# Design review: a minibinder against a bacterial polyvalent protein-associated domain

The binder covers a helix and the adjoining loop of a large polyvalent protein-associated domain-containing protein from Bacteria candidate phyla. This surface has lysines and arginines at both ends, with aromatic, aliphatic and amide side chains between them.

Target sequence: MPYKTKSAKFSGTSLKDAGKNARRIYNKVIVNTKRKPFVRSAYFKNEKIFFDYFWDHLKQKGPKARFKRLQFFEAAVELIKNSKAAPALDRRSDKNEILYRFEGIIKNSNEKFYVQIKENKKNGNKYFMSCFPDQ

Starting binder sequence: MPKLTKSEKKVLKEFIKGFRKALKDLASGKATMDDIDDFMFESLNANKEDMTIPFKKAYVDLIDAVQEYDAAGGSDADEVRKLFEAFLKVVQ

Every structure and every effect on binding described here comes from calculation, not from experiment.

The 92-residue binder meets the target with helix 2, helix 3 and the loop between them. Each design is built on and compared with the current lead, initially the starting sequence. Target residues are labelled as such, and all others are the binder's.

## Helix 2 and the connecting loop

The first design combines p.Leu44Phe and p.Lys48Gly. Both original residues rest on target Ile30, and Lys48 also meets target Pro37. The pair is predicted to be severely damaging, and no reliable bound arrangement emerges. Crowding by the ring or loss of the lysine's packing could be responsible.

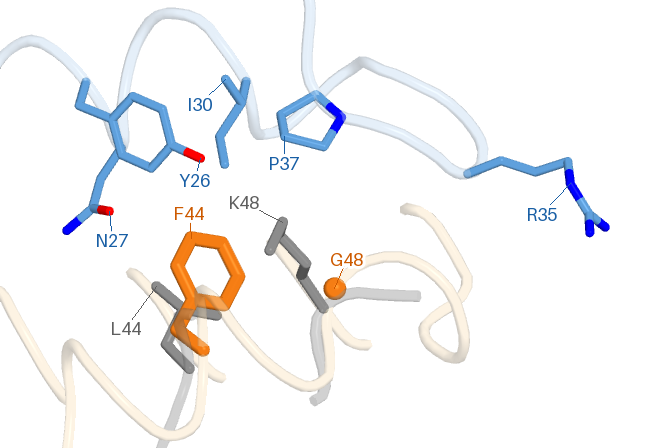
The p.Leu44Phe and p.Lys48Gly sites, with old side chains in gray, new ones in orange and target residues, including Ile30 and Pro37, in blue. Dashes in these pictures mark polar contacts in a single prediction; a bond that most other predictions lack is treated as absent in the text.

The mutation p.Phe41Ser replaces a ring that lies against target Arg23, Tyr26 and Trp55. This design is predicted to bind more weakly. Serine reaches only target Arg23, while Asp38 loses its salt bridge to that arginine and Asn45 its hydrogen bond to target Tyr26. The ring probably helps seat its polar neighbors.

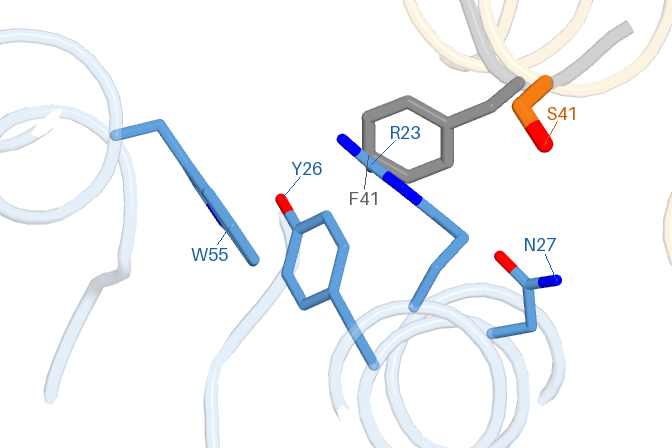
Position 41 in p.Phe41Ser, with target Arg23, Tyr26 and Trp55.

Facing the same three residues, p.Phe41Tyr adds a hydroxyl to the ring. The calculation disfavors it and cannot place the binder with confidence. The site may lack room or a partner for the hydroxyl.

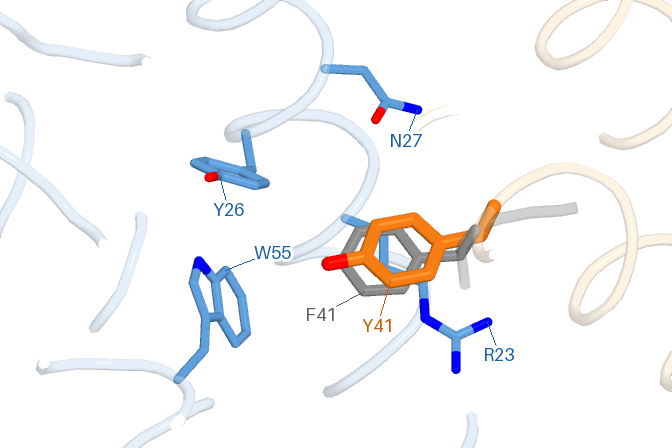
Target Arg23, Tyr26 and Trp55 around p.Phe41Tyr.

## Around target Lys20 and Arg23

Next, p.Asp37Ser is paired with p.Gln67Asp. Asp37 forms a salt bridge with target Arg23, while Gln67 in helix 3 has no consistent target contact. The pair is predicted to improve binding and becomes the current lead. Ser37 grazes target Lys20 and Arg23, Asp67 just reaches target Lys20, and Asn45 gains packing against target Tyr26. Relocating a negative charge may suit this basic patch, but neither mutation is tested alone.

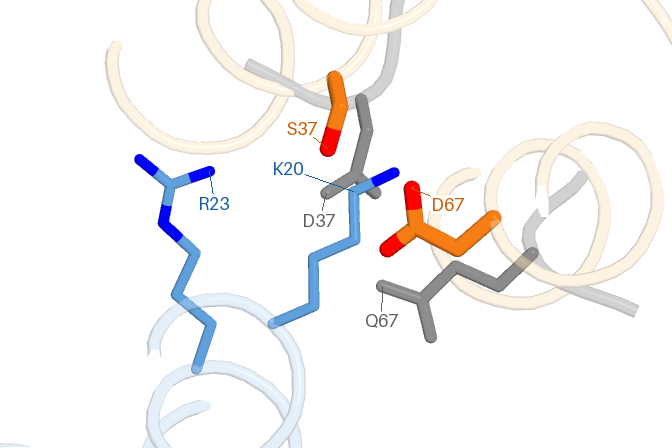
The p.Asp37Ser and p.Gln67Asp sites beside target Lys20 and Arg23.

## Along the target helix

In helix 3, p.Ile53Val and p.Lys57Gly shorten an isoleucine lying on target Thr33 and Lys34 and a lysine that brushes target Val31. The outcome is predicted to be deleterious. Val53 only skims target Val31, Thr33 and Lys34, and Gly57 remains marginal. Thinner packing or glycine's low helix propensity could explain the loss.

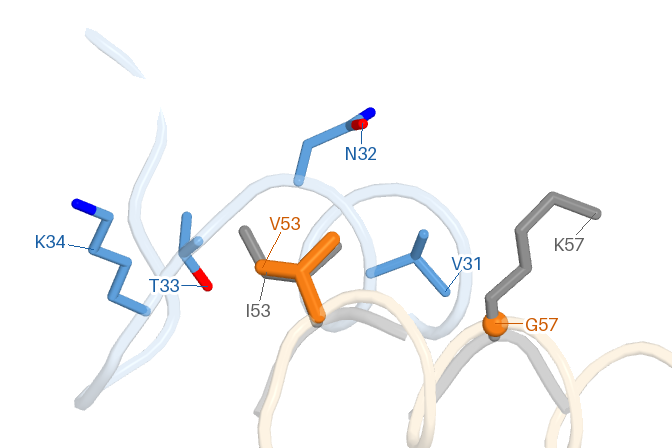
The p.Ile53Val and p.Lys57Gly sites with target Val31, Thr33 and Lys34.

With p.Phe41Ile, a branched aliphatic side chain replaces the ring against target Arg23, Tyr26 and Trp55. Binding is predicted to be much weaker, and the model yields no dependable complex. Hydrophobicity alone apparently cannot replace a flat aromatic face.

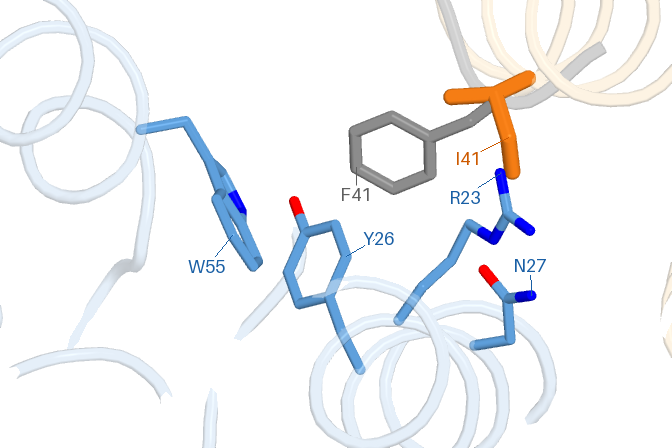
Position 41 in p.Phe41Ile, beside target Arg23, Tyr26 and Trp55.

The mutation p.Ile63Gln alters a helix 3 residue in faint contact with target Asn27. It is strongly disfavored by the calculation. Gln63 gains a hydrogen bond to that asparagine, while Asn45 loses its packing on target Tyr26. The new bond may not repay the cost of burying an amide where isoleucine sat.

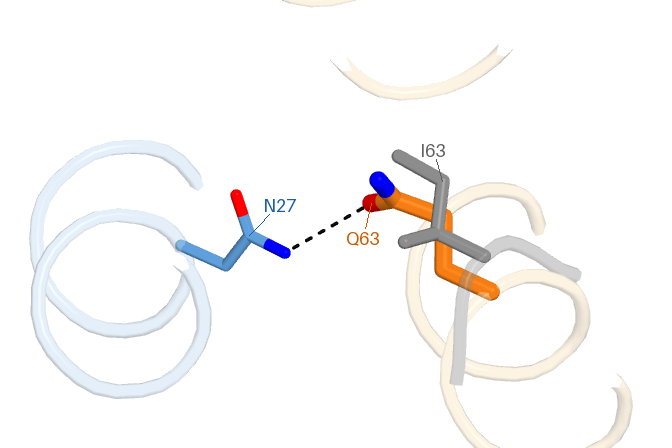
The p.Ile63Gln site with target Asn27.

Another design joins p.Ile53Val, at the contact with target Thr33 and Lys34, to p.Asp67Pro, at the fringe of target Lys20. It is predicted to impair binding severely, and its placement is uncertain. Proline plausibly disrupts helix 3, although the valine may contribute.

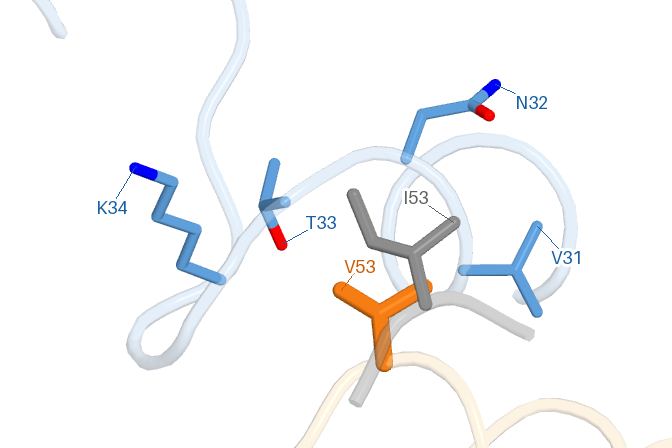
The p.Ile53Val site near target Val31, Thr33 and Lys34.

The pair p.Phe41Glu and p.Asp67Thr changes the ring on target Arg23, Tyr26 and Trp55 and the acid near target Lys20. Weaker binding is predicted. Glu41 lies against target Arg23 and hydrogen-bonds to target Asn27, but Thr67 makes no lasting contact. As with serine at 41, the Asp38 salt bridge and Asn45 hydrogen bond disappear, again suggesting that the ring supports them.

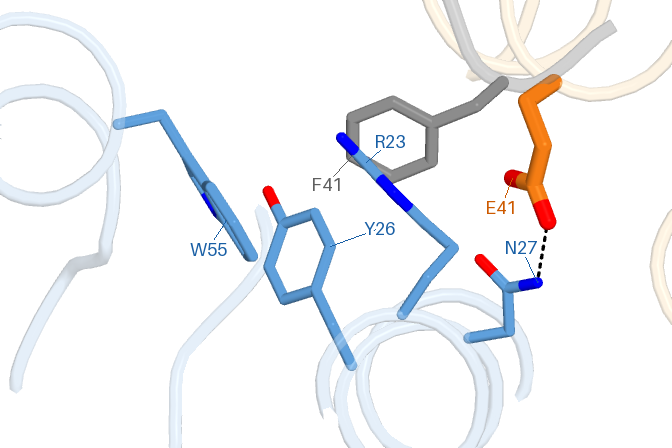
Target Arg23, Tyr26, Asn27 and Trp55 around p.Phe41Glu.

## The length of helix 2

Asp34 forms a salt bridge with target Lys20, and Leu44 rests on target Ile30. Changing them by p.Asp34Tyr and p.Leu44Val is predicted to be deleterious. Tyr34 lies along target Lys16 and Lys20, Val44 scarcely reaches target Asn27 and Ile30, and Lys56 leaves target Val31. Looser central packing may outweigh a new salt bridge from Glu49 to target Arg35.

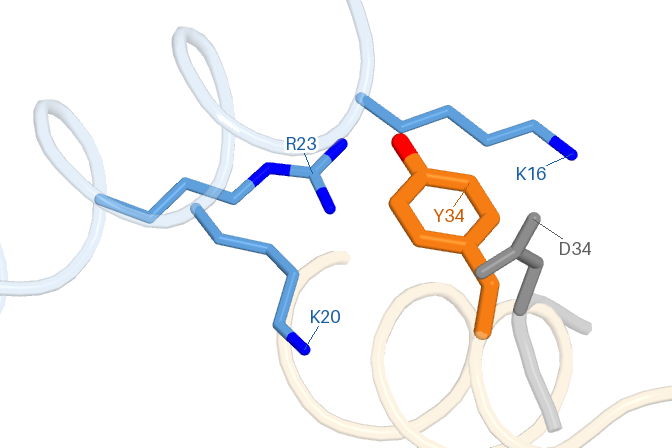
The p.Asp34Tyr site with target Lys16, Lys20 and Arg23.

The mutations p.Ser37Thr and p.Phe41Arg replace a serine grazing target Lys20 and Arg23 and the ring on target Arg23, Tyr26 and Trp55. The calculation heavily disfavors the pair and settles on no trustworthy complex. Repulsion between the new arginine and this basic surface is plausible, though threonine's share is unknown.

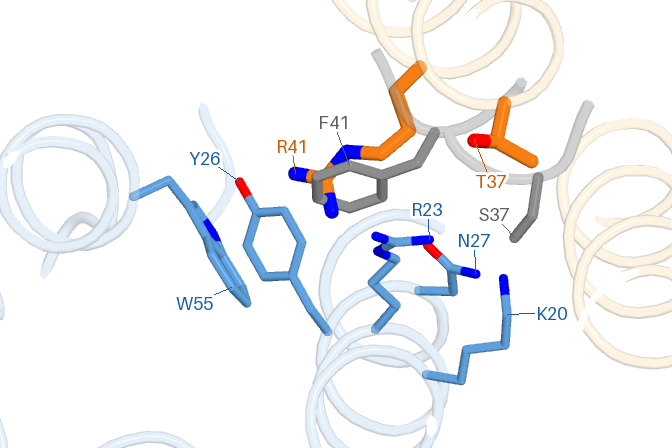
The p.Ser37Thr and p.Phe41Arg sites with target Lys20, Arg23, Tyr26 and Trp55.

In p.Asp34Trp with p.Asn45Leu, hydrophobic residues replace the salt-bridge partner of target Lys20 and the hydrogen-bond partner of target Tyr26. This design is predicted to bind more weakly. Trp34 leans on target Lys16, and Leu45 still touches target Tyr26 but cannot hydrogen-bond to it. That missing bond or the bulk at 34 may be the cost.

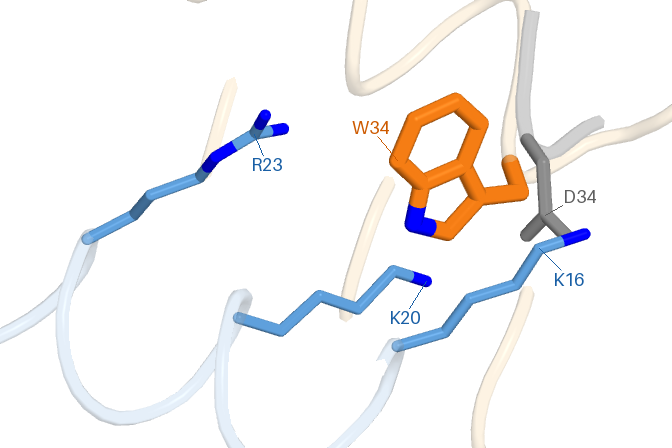
Target Lys16, Lys20 and Arg23 near p.Asp34Trp.

The adjacent mutations p.Leu44Met and p.Asn45Thr alter the contacts with target Ile30 and Tyr26, respectively. Together they are predicted to be highly damaging. Met44 still meets target Ile30, but Lys48 no longer does, and Thr45 hardly reaches target Tyr26. The result is consistent with a role for the Asn45 amide, without isolating it.

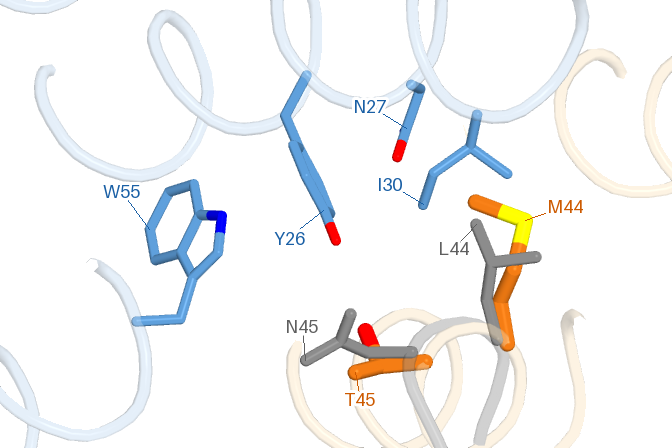
The p.Leu44Met and p.Asn45Thr sites with target Tyr26 and Ile30.

## Helix 3 away from the contact face

The mutation p.Phe55Leu changes a residue with no persistent target contact. It is predicted to be beneficial and is carried forward. Leu55 also stays off the target, while Glu49 gains a salt bridge to target Arg35. The effect is presumably indirect, perhaps through repacking that shifts the nearby binder loop.

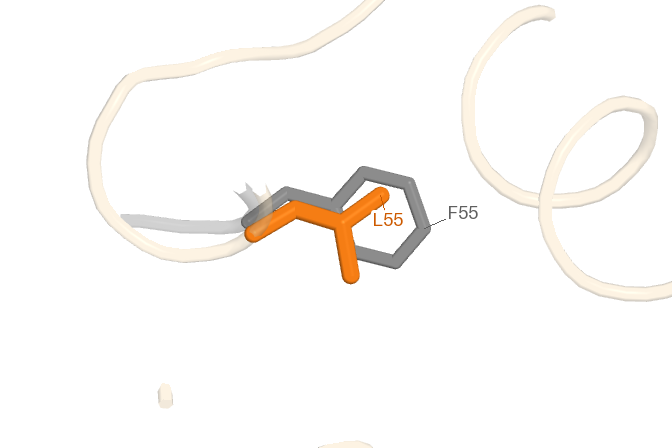
The p.Phe55Leu site, with no target residue close enough to draw.

Neither residue replaced by p.Tyr59Met and p.Glu68Ala touches the target consistently. This design is predicted to bind more tightly and becomes the current lead. The new side chains make no steady contact either, but Leu44 gains target Asn27 and Lys56 loses a hydrogen bond to the backbone of target Lys34. These contacts do not clearly explain the gain.

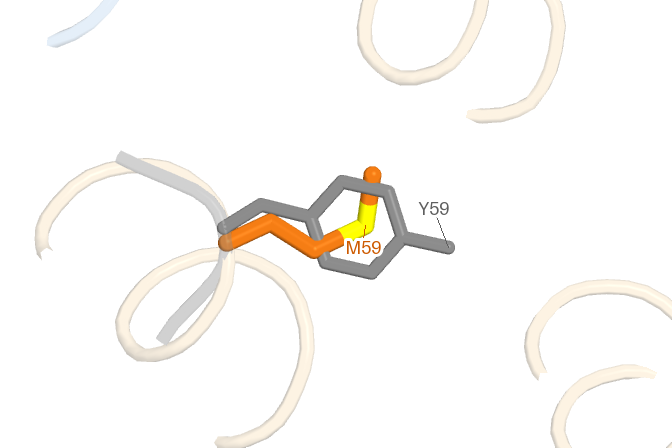
The p.Tyr59Met site, with no target residue within drawing range.

## The center and edges of the contact face

The pair p.Leu44Tyr and p.Lys57Thr changes the leucine on target Asn27 and Ile30 and the lysine on target Val31. Much weaker binding is predicted, with no well-defined complex. As with phenylalanine earlier, a ring may be too large at 44, and threonine could also weaken helix 3.

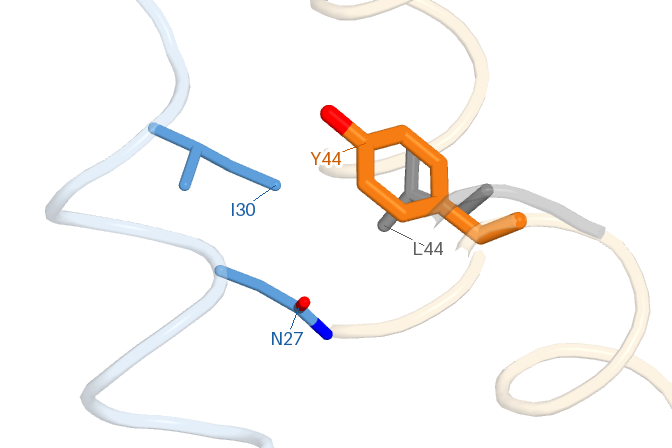
The p.Leu44Tyr site beside target Asn27 and Ile30.

In the current lead, Asp34 forms salt bridges with target Lys16 and Lys20, while Met40 has no stable target contact. Combining p.Asp34Thr and p.Met40Gln in helix 2 is predicted to be advantageous, and both are kept. Thr34 hydrogen-bonds to target Lys16, and Gln40 stays off the interface. A charge at 34 thus appears dispensable here, although either mutation could supply the gain.

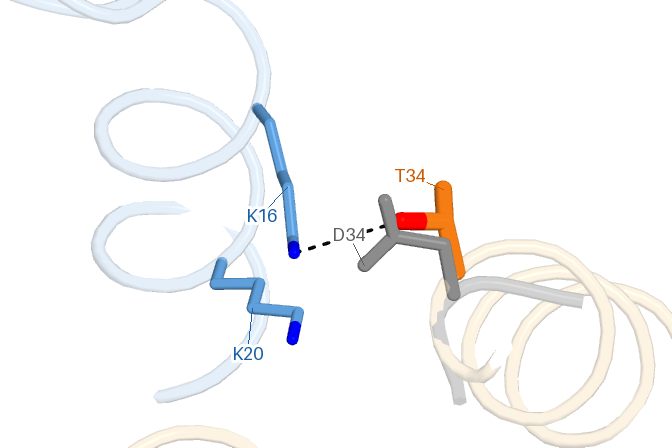
The p.Asp34Thr site with target Lys16 and Lys20.

The mutations p.Met51Glu and p.Lys56Phe replace a loop methionine that brushes target Lys34 and a helix 3 lysine that lies on target Ile30 and hydrogen-bonds to the backbone of target Ile30 and Thr33. The calculation strongly disfavors this design and leaves its position unresolved. Phenylalanine cannot donate those hydrogen bonds, a likely cost, though Glu51 may also matter.

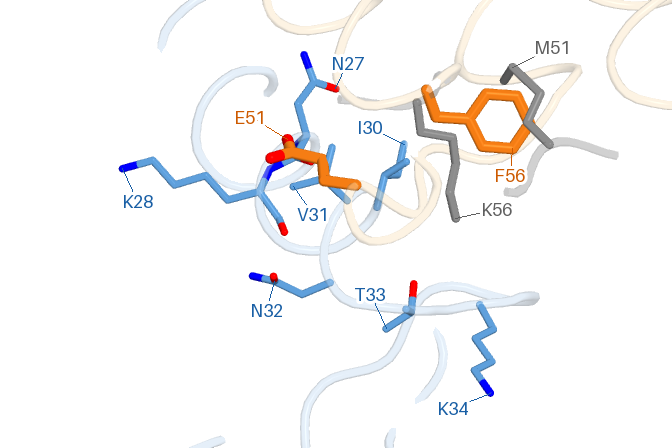
The p.Met51Glu and p.Lys56Phe variant laid onto the earlier design's pose, with target Ile30, Thr33 and Lys34.

## What this surface asks of a binder

The best design carries p.Asp34Thr, p.Asp37Ser, p.Met40Gln, p.Phe55Leu, p.Tyr59Met, p.Gln67Asp and p.Glu68Ala. It is predicted to bind much more tightly than the start, with a confidently modelled interface.

Its sequence: MPKLTKSEKKVLKEFIKGFRKALKDLASGKATMTDISDFQFESLNANKEDMTIPLKKAMVDLIDAVDAYDAAGGSDADEVRKLFEAFLKVVQ

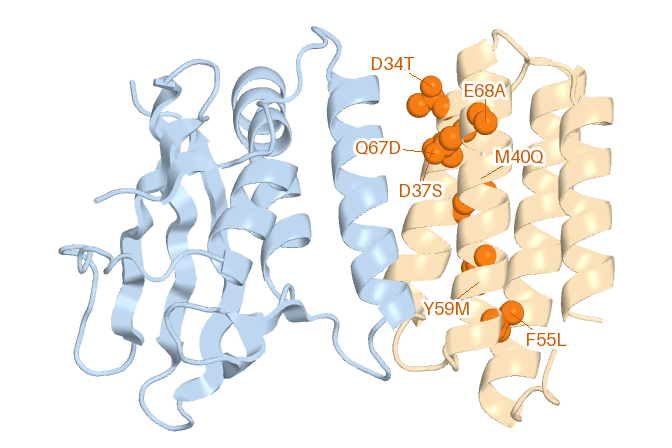
The whole final complex, with the target in pale blue, the binder in pale orange and side chains that differ from the start as orange spheres.

At the center, the predictions favor phenylalanine at 41 against target Arg23, Tyr26 and Trp55, where serine, tyrosine and isoleucine are each disfavored alone. Paired mutations suggest keeping leucine at 44 against target Asn27 and Ile30, and an amide at 45 to hydrogen-bond with target Tyr26. They likewise support Lys48 and Ile53 for packing near the target loop, and Lys56 as a donor to its adjoining backbone. Glu49 and Val60 add packing but are never varied.

At the basic end of the target helix, the favored design places acids: Asp38 pairs with target Arg23, Asp67 with target Lys20, and Asp70 with target Lys16 and Lys20. Small polar residues suffice at 34 and 37, and positions off the contact face, such as 55, can also improve predicted binding.

The calculations argue against replacing Phe41 or placing glutamine at 63, even for a new hydrogen bond. Less certainly, because the evidence comes from pairs, they also disfavor aromatic rings at 34, 44 or 56 and glycine or proline in helix 3.